# Nanobody edits against a Halorubellus universal stress protein

Target, a universal stress protein from Halorubellus: MPERVLVPFDGSPLSRRALEWTATEFPDSTAVVLYVIDQQHDETASEGWGDHPGEWEDWLDDREDHARDLFDDARAIADAHGAEIDTAVGIGRVTTEILDAIDTFDVGLVAIGLHGRTRFVEILPGETAGAVMRKSPVPVVIVRNPPAV

Starting nanobody (VHH), numbered sequentially along the chain: DVQLVESGGGLVQAGGSLRVSCAASGRTSGILLMGWFRQAPGKEREFVAAINGNGSSTYYADSVKGRFTISRDSAKNTVYLQMNSLKPEDTAVYYCAAIALRSSGGRILGDLADYWGQGTQVTVSS

Here is the predicted structure of the unmutated complex.
Amino acid sequence: MPERVLVPFDGSPLSRRALEWTATEFPDSTAVVLYVIDQQHDETASEGWGDHPGEWEDWLDDREDHARDLFDDARAIADAHGAEIDTAVGIGRVTTEILDAIDTFDVGLVAIGLHGRTRFVEILPGETAGAVMRKSPVPVVIVRNPPAV
Amino acid sequence: DVQLVESGGGLVQAGGSLRVSCAASGRTSGILLMGWFRQAPGKEREFVAAINGNGSSTYYADSVKGRFTISRDSAKNTVYLQMNSLKPEDTAVYYCAAIALRSSGGRILGDLADYWGQGTQVTVSS
């Protein structure tokens, strides 16, 4: 049984379900809830790291506030299941930061939603889940919506 | 805590090059992002460039893209800013900054903290 389970978390329904699943299936494990700040895919931060005074600081403050809100949600989920969590923030490309976190936090398993907030086909993995599935050095559990009845 | 020390500032002619360095010490394992800001006389501080903790992502202000290069030496916890094709408009105090996770009792906390150096003067003469 893993001591630590990595749960990439962006507040999407499937990321929330992945945390619930982890808390239920590994009650003695610590869930490492990882939020990745990705400037290159952030709608408020396109070329705006650049030339406007204060824009970087405002952007970073907004991302810190968003991270706090996400971690409050994650803590509420964990408390409801009596589970332990740690929270972590990465800055960079989402897939790269997830894979780096596996080593950094000595994680034994990754629980990740099939897709995030954007998807083309509901049954196919999103870009992040697909890349983690192919590249992870540890087992990956992919959490999806249950099939329609 | 993280301490940041800049070095390498100075006077250079327009069109010239200069490299500034920022050495980090203390709790460096929690650093997520390091970078450079600058403040010219009478202006607000502005972003210049940043690099994330593992070096996989770099970010640049539009005004310096193609002229400045940020890099890091993870073994020395040091970040460099190579400034080429310098213009008088680049004259400023250059501050190193870092974003790091706040840590208490060995646990990872979700709080972020900003750390700043004292700054190093870069002067570009026309």

All structures and binding effects here were predicted by computation, not measured.

## CDR2 and the surface around target Trp49 and Ile91

The first variant, p.Tyr59Val, replaced a CDR2 tyrosine that rested against target Trp49. Carrying this edit, the binder was predicted to bind worse than the starting design, which remained the current lead. No reliable binding pose emerged. Valine was probably too short to substitute for an aromatic ring against tryptophan.

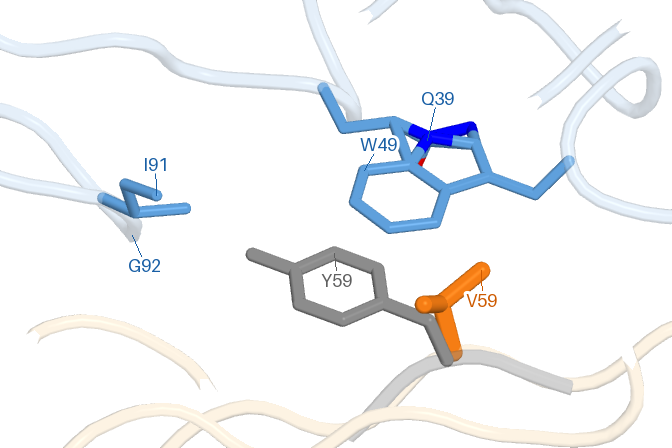
The p.Tyr59Val variant laid onto the earlier pose, with the old side chain gray, the new one orange, and target Gln39, Trp49, Ile91 and Gly92 blue. In every panel, a dashed line is a polar contact in that particular model; a bond that most other predictions lack is treated as absent in the text.

In p.Tyr59His/p.Ile108Val, the same tyrosine changed along with CDR3 Ile108, which grazed target Thr87. Scoring the pair suggested poorer binding, and the binder could not be placed with confidence. Histidine's smaller, more polar ring may have covered target Trp49 less well, though the two edits were not separated.

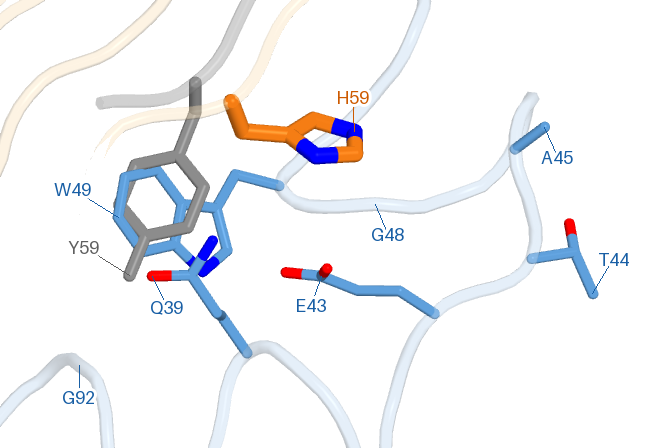
The p.Tyr59His edit amid target residues including Gln39, Trp49 and Gly92.

Next, p.Ser57Gly removed a CDR2 side chain that only brushed target Gly92 and Arg93. The predicted outcome against the current lead was a loss. The pose was uncertain, and such faint contacts hardly explained the result; glycine may have loosened the loop.

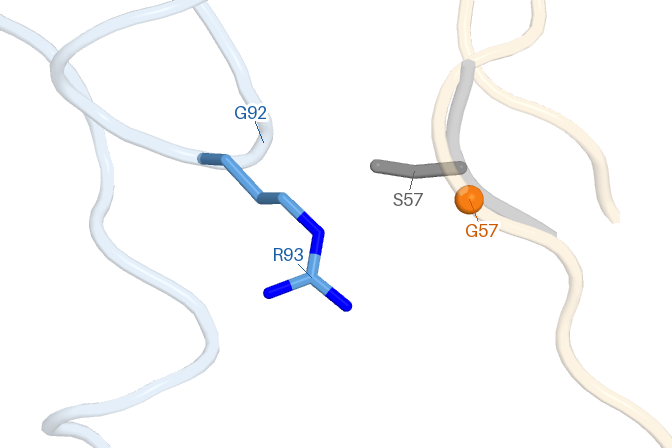
The p.Ser57Gly edit beside target Gly92 and Arg93.

The variant p.Leu33Asn/p.Leu101Tyr changed CDR1 Leu33, nestled among target Trp49, Trp56 and Ile91, and CDR3 Leu101, which just reached target Val89. With both edits, the binder was expected to bind worse than the current lead. It found no dependable pose. A polar amide among three hydrophobic residues was a plausible cause, although the bulkier Tyr101 could also have contributed.

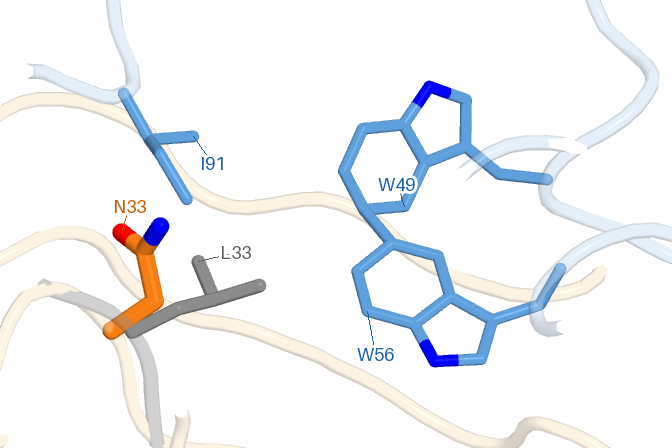
The p.Leu33Asn edit superposed on the earlier pose, with target Trp49, Trp56 and Ile91.

With p.Asn52Trp, the edit fell on a CDR2 asparagine that hydrogen-bonded to target Glu97 and to the backbone of target Ile91. The calculation pointed to weaker binding and gave no trustworthy placement. A large indole probably could not reproduce the geometry that let a compact amide reach both partners.

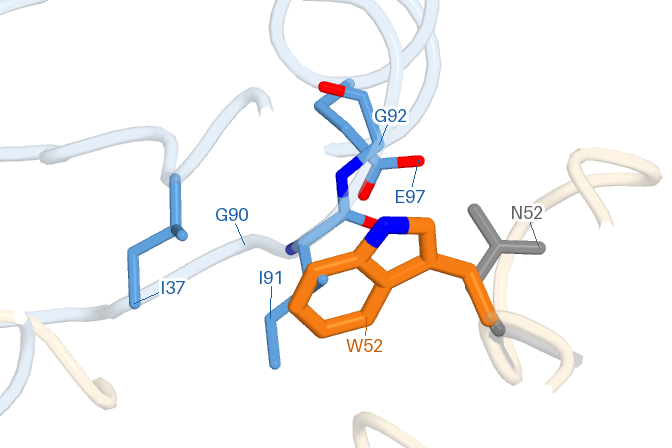
The p.Asn52Trp variant laid onto the earlier pose, near target Ile91, Gly92 and Glu97.

The single edit p.Leu33Tyr returned to the leucine lying against target Trp49, Trp56 and Ile91. Relative to the current lead, still the starting design, the modelled result was a loss, with no well-defined complex. Taken with the asparagine variant, this hinted that the site suited a moderately sized nonpolar residue, and that tyrosine was too bulky or too polar at its tip.

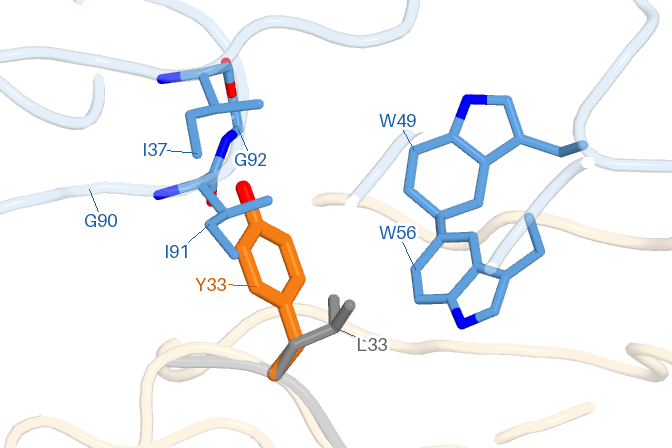
The p.Leu33Tyr variant overlaid on the earlier pose, among target residues including Trp49, Trp56 and Ile91.

## CDR3 near target Val89, and CDR2 near target Glu97

The variant p.Leu101Ala/p.Gly106Ser changed two CDR3 residues: Leu101 skimmed target Val89, while Gly106 had no lasting target contact. Carrying these edits, the binder was predicted to bind better, and it became the current lead. Neither new residue touched the target consistently, so contacts did not explain the gain. Either edit might have altered the loop's preferred shape.

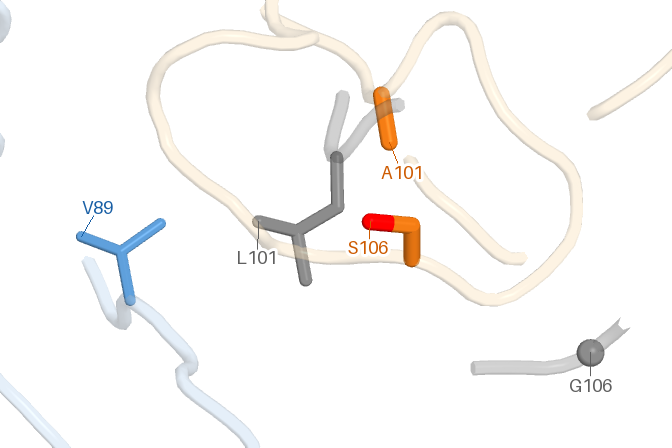
The p.Leu101Ala/p.Gly106Ser edits, shown with target Val89.

On that background, p.Asn54Arg/p.Tyr59Met replaced CDR2 Asn54, hydrogen-bonded to target Glu97, and Tyr59, which now lay against target Gln39 as well as Trp49. Scoring suggested much poorer binding, and no convincing pose was found. Arginine can pair with glutamate, but it may have been too long here, while flexible methionine lacked tyrosine's flat face. Either could have been responsible.

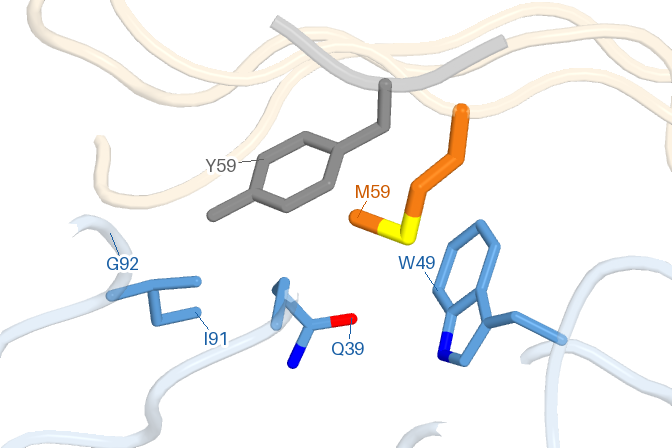
The p.Tyr59Met edit beside target Gln39, Trp49, Ile91 and Gly92.

The edit p.Leu109Asp put an acid in place of a CDR3 leucine that leaned on target Glu64, Ala67 and Val89. The computed outcome was a gain, making this variant the current lead. Asp109 made only glancing contact with target Phe71, Arg75 and Thr87. Elsewhere, the backbone of binder Ile108 gained a hydrogen bond to target Thr87, binder Asn54 gained a hydrogen bond and packing with target Asp100, and binder Leu33 lost its packing against target Trp56. The benefit probably came from a resettled loop, perhaps helped by attraction to the target's positive Arg75.

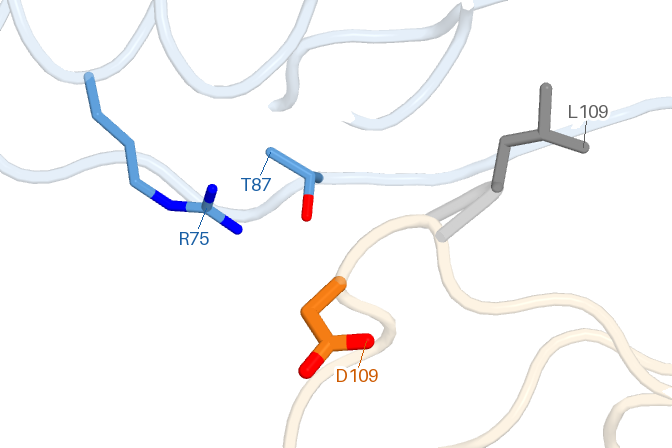
The p.Leu109Asp edit near target Arg75 and Thr87, with the old binder laid onto the new pose.

## CDR3 along the target's Trp56 helix, and the CDR2 contacts

In p.Asn54His/p.Asp114Glu, one edit replaced the asparagine hydrogen-bonded to target Glu97 and Asp100. The other lengthened CDR3 Asp114, which hydrogen-bonded to target Trp56 and sat against both Trp56 and Leu60. With this pair, the binder was predicted to bind far worse than the current lead. His54 kept the asparagine's contacts. Glu114 kept the hydrogen bond but no longer packed against Trp56, and it came close to target Glu57. Binder Ile99 also lost contact with target Trp59, while binder Leu33 regained target Trp56. Repulsion between the two glutamates was a likely cost, though the histidine could not be cleared.

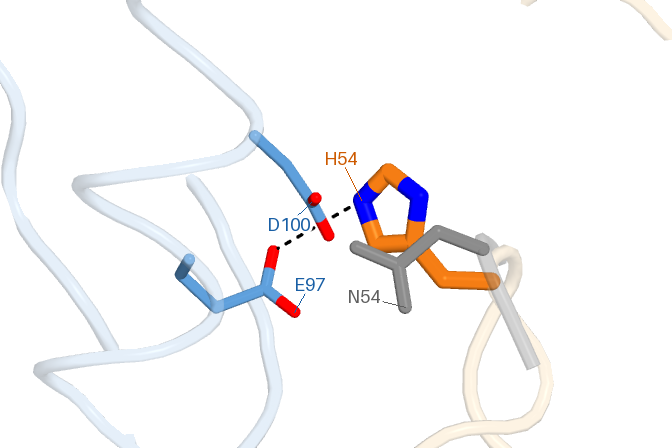
The p.Asn54His edit beside target Glu97 and Asp100.

The variant p.Ser57Asn/p.Asp114Glu combined the same aspartate edit with one at the serine that brushed target Gly92 and Arg93. Scoring indicated much weaker predicted binding. Asn57 sat more firmly against those two residues, but Glu114 lost both Trp56 interactions and again approached target Glu57. Binder Asp109 also came near target Asp72. Two large losses sharing Glu114 cast suspicion on the longer acid, although it was never tested alone.

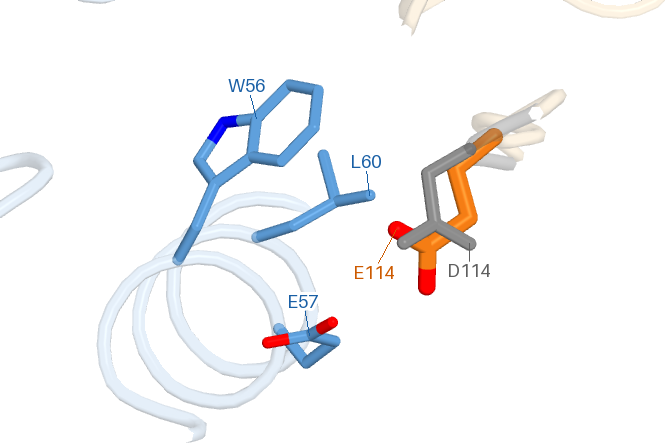
The p.Asp114Glu edit with target Trp56, Glu57 and Leu60.

Four edits came together in p.Gly53Ser/p.Ser104Glu/p.Leu112Phe/p.Asp114Leu. Gly53 in CDR2 and Ser104 in CDR3 had no stable target contacts. CDR3 Leu112 lay against target Leu60, Arg63 and Glu64, with a backbone hydrogen bond to Glu64, and Asp114 engaged target Trp56 and Leu60. The predicted outcome was a gain, and all four edits passed into the current lead.

Ser53 and Glu104 made no persistent contacts either. Phe112 kept the leucine's interactions and also reached target Ile37 and Val89, spanning the helix and the neighbouring strands. Leu114 rested against target Trp56 and Glu57, and binder Leu33 recovered its Trp56 contact. Fuller hydrophobic packing and the removal of an acid near Glu57 were plausible reasons, but no edit was isolated.

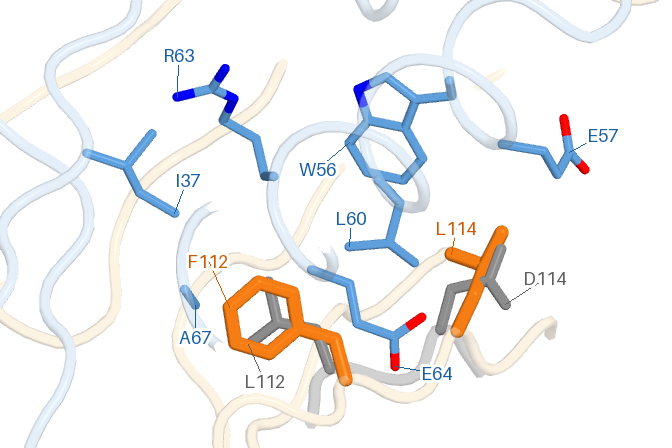
The p.Leu112Phe/p.Asp114Leu edits among target residues including Ile37, Trp56, Glu57, Leu60 and Glu64.

Then p.Tyr59Gly/p.Asp109Asn removed the ring resting on target Gln39 and Trp49 and neutralized the aspartate that lightly touched target Arg68, Phe71, Arg75 and Thr87. Carrying both, the binder was expected to bind worse than the current lead. Gly59 scarcely reached the tyrosine's partners, and Asn109 kept the light contacts except Thr87. Binder Phe47, Ala50 and Ser57 picked up contacts with target Gly50, Trp56 and Gln39, respectively. These apparently did not make up for the missing ring, the lost charge near two arginines, or both.

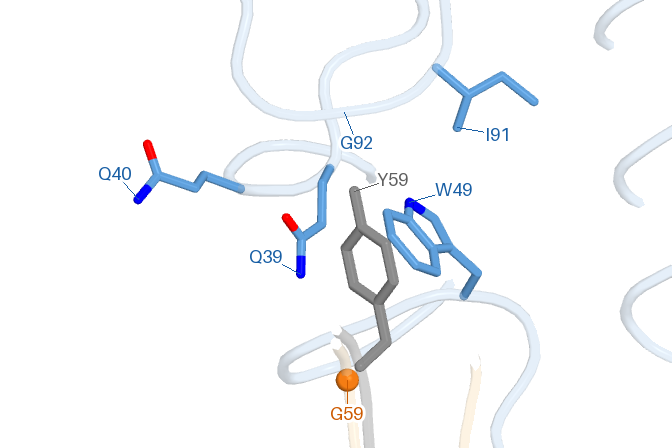
The p.Tyr59Gly edit near target residues including Gln39, Trp49 and Ile91.

The variant p.Leu32Asp/p.Asn52Phe/p.Ser56Thr/p.Ser57Asp changed CDR1 Leu32, which covered target Val89 and Ile91, and Asn52, hydrogen-bonded to target Ile91 and Glu97. The two CDR2 serines made only faint contact, Ser56 with target Thr96 and Glu97, and Ser57 with target Gly92 and Arg93. The calculation suggested far poorer binding and left the pose unresolved. Possible causes included a charge on a hydrophobic patch, a phenyl ring unable to replace Asn52's hydrogen bonds, and an extra acid on the loop facing Glu97.

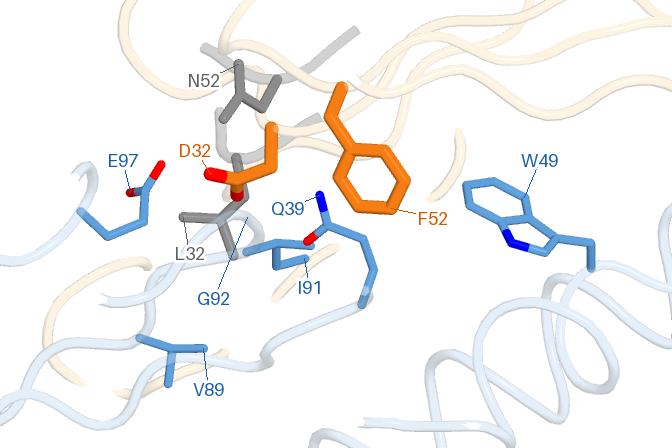
The p.Leu32Asp/p.Asn52Phe edits with target residues including Val89, Ile91 and Glu97.

In p.Ser53Gly/p.Asp109Leu/p.Phe112Leu/p.Leu114Asp, four positions reverted to their starting residues. Ser53 had no regular partner, Asp109 lay loosely by target Arg75 and its neighbours, Phe112 spanned the helix and strands, and Leu114 touched target Trp56 and Glu57. Against the current lead, the modelled outcome was a large loss. Gly53 stayed without steady contact, Leu109 merely grazed target Val89, Leu112 packed only against target Glu64, and Asp114 sat near target Glu57. Binder Arg45 gained a salt bridge to Glu57, while binder Asp62 approached target Asp51. Thinner packing and like-charge repulsion offered a reasonable explanation for the group's effect.

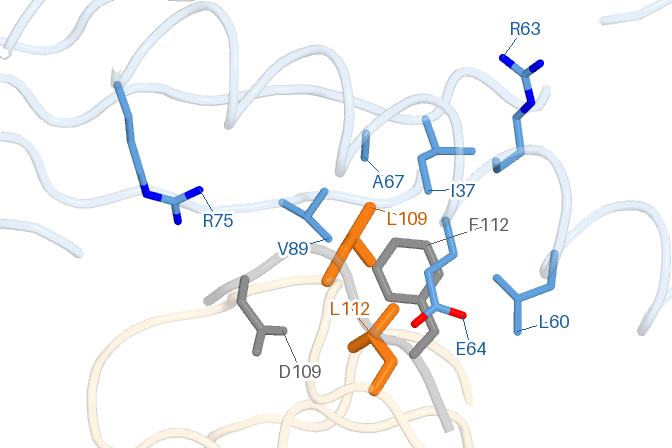
The p.Asp109Leu/p.Phe112Leu edits with target residues including Ile37, Leu60, Glu64, Arg75 and Val89.

## The whole interface

The best design carried p.Gly53Ser/p.Leu101Ala/p.Ser104Glu/p.Gly106Ser/p.Leu109Asp/p.Leu112Phe/p.Asp114Leu. It was predicted to bind far better than the start, with a confidently modelled interface.

Its sequence: DVQLVESGGGLVQAGGSLRVSCAASGRTSGILLMGWFRQAPGKEREFVAAINSNGSSTYYADSVKGRFTISRDSAKNTVYLQMNSLKPEDTAVYYCAAIAARSEGSRIDGDFALYWGQGTQVTVSS

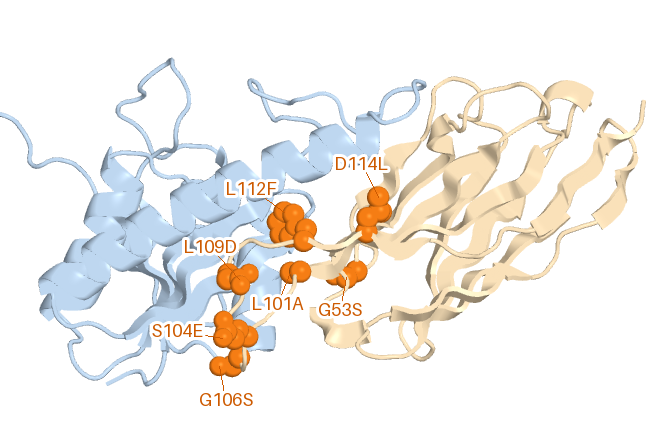
The whole final complex, with the target pale blue, the binder pale orange, and side chains that differ from the start as orange spheres.

The predictions favored a hydrophobic centre, with binder Leu32 and Leu33 covering target Val89, Ile91, Trp49 and Trp56, and binder Phe37, Phe47 and Ile99 adding packing around the tryptophans. In CDR2, they favored Tyr59 against target Trp49 and compact hydrogen-bonding amides at 52 and 54 facing target Glu97. Every variant that replaced Leu32, Leu33, Asn52, Asn54, Ser57 or Tyr59 was predicted to bind worse, though many carried other edits too.

In CDR3, the predictions favored aspartate over leucine at 109, the only gain traced to a single edit. As part of a group, they also favored an aromatic ring at 112 reaching target Ile37 and Val89, and an uncharged, hydrophobic residue at 114 beside target Trp56. They argued against shrinking Tyr59, putting bulky rings at 33 or 52, adding polar groups to the hydrophobic centre, and placing an acid at 114 near the target's Glu57.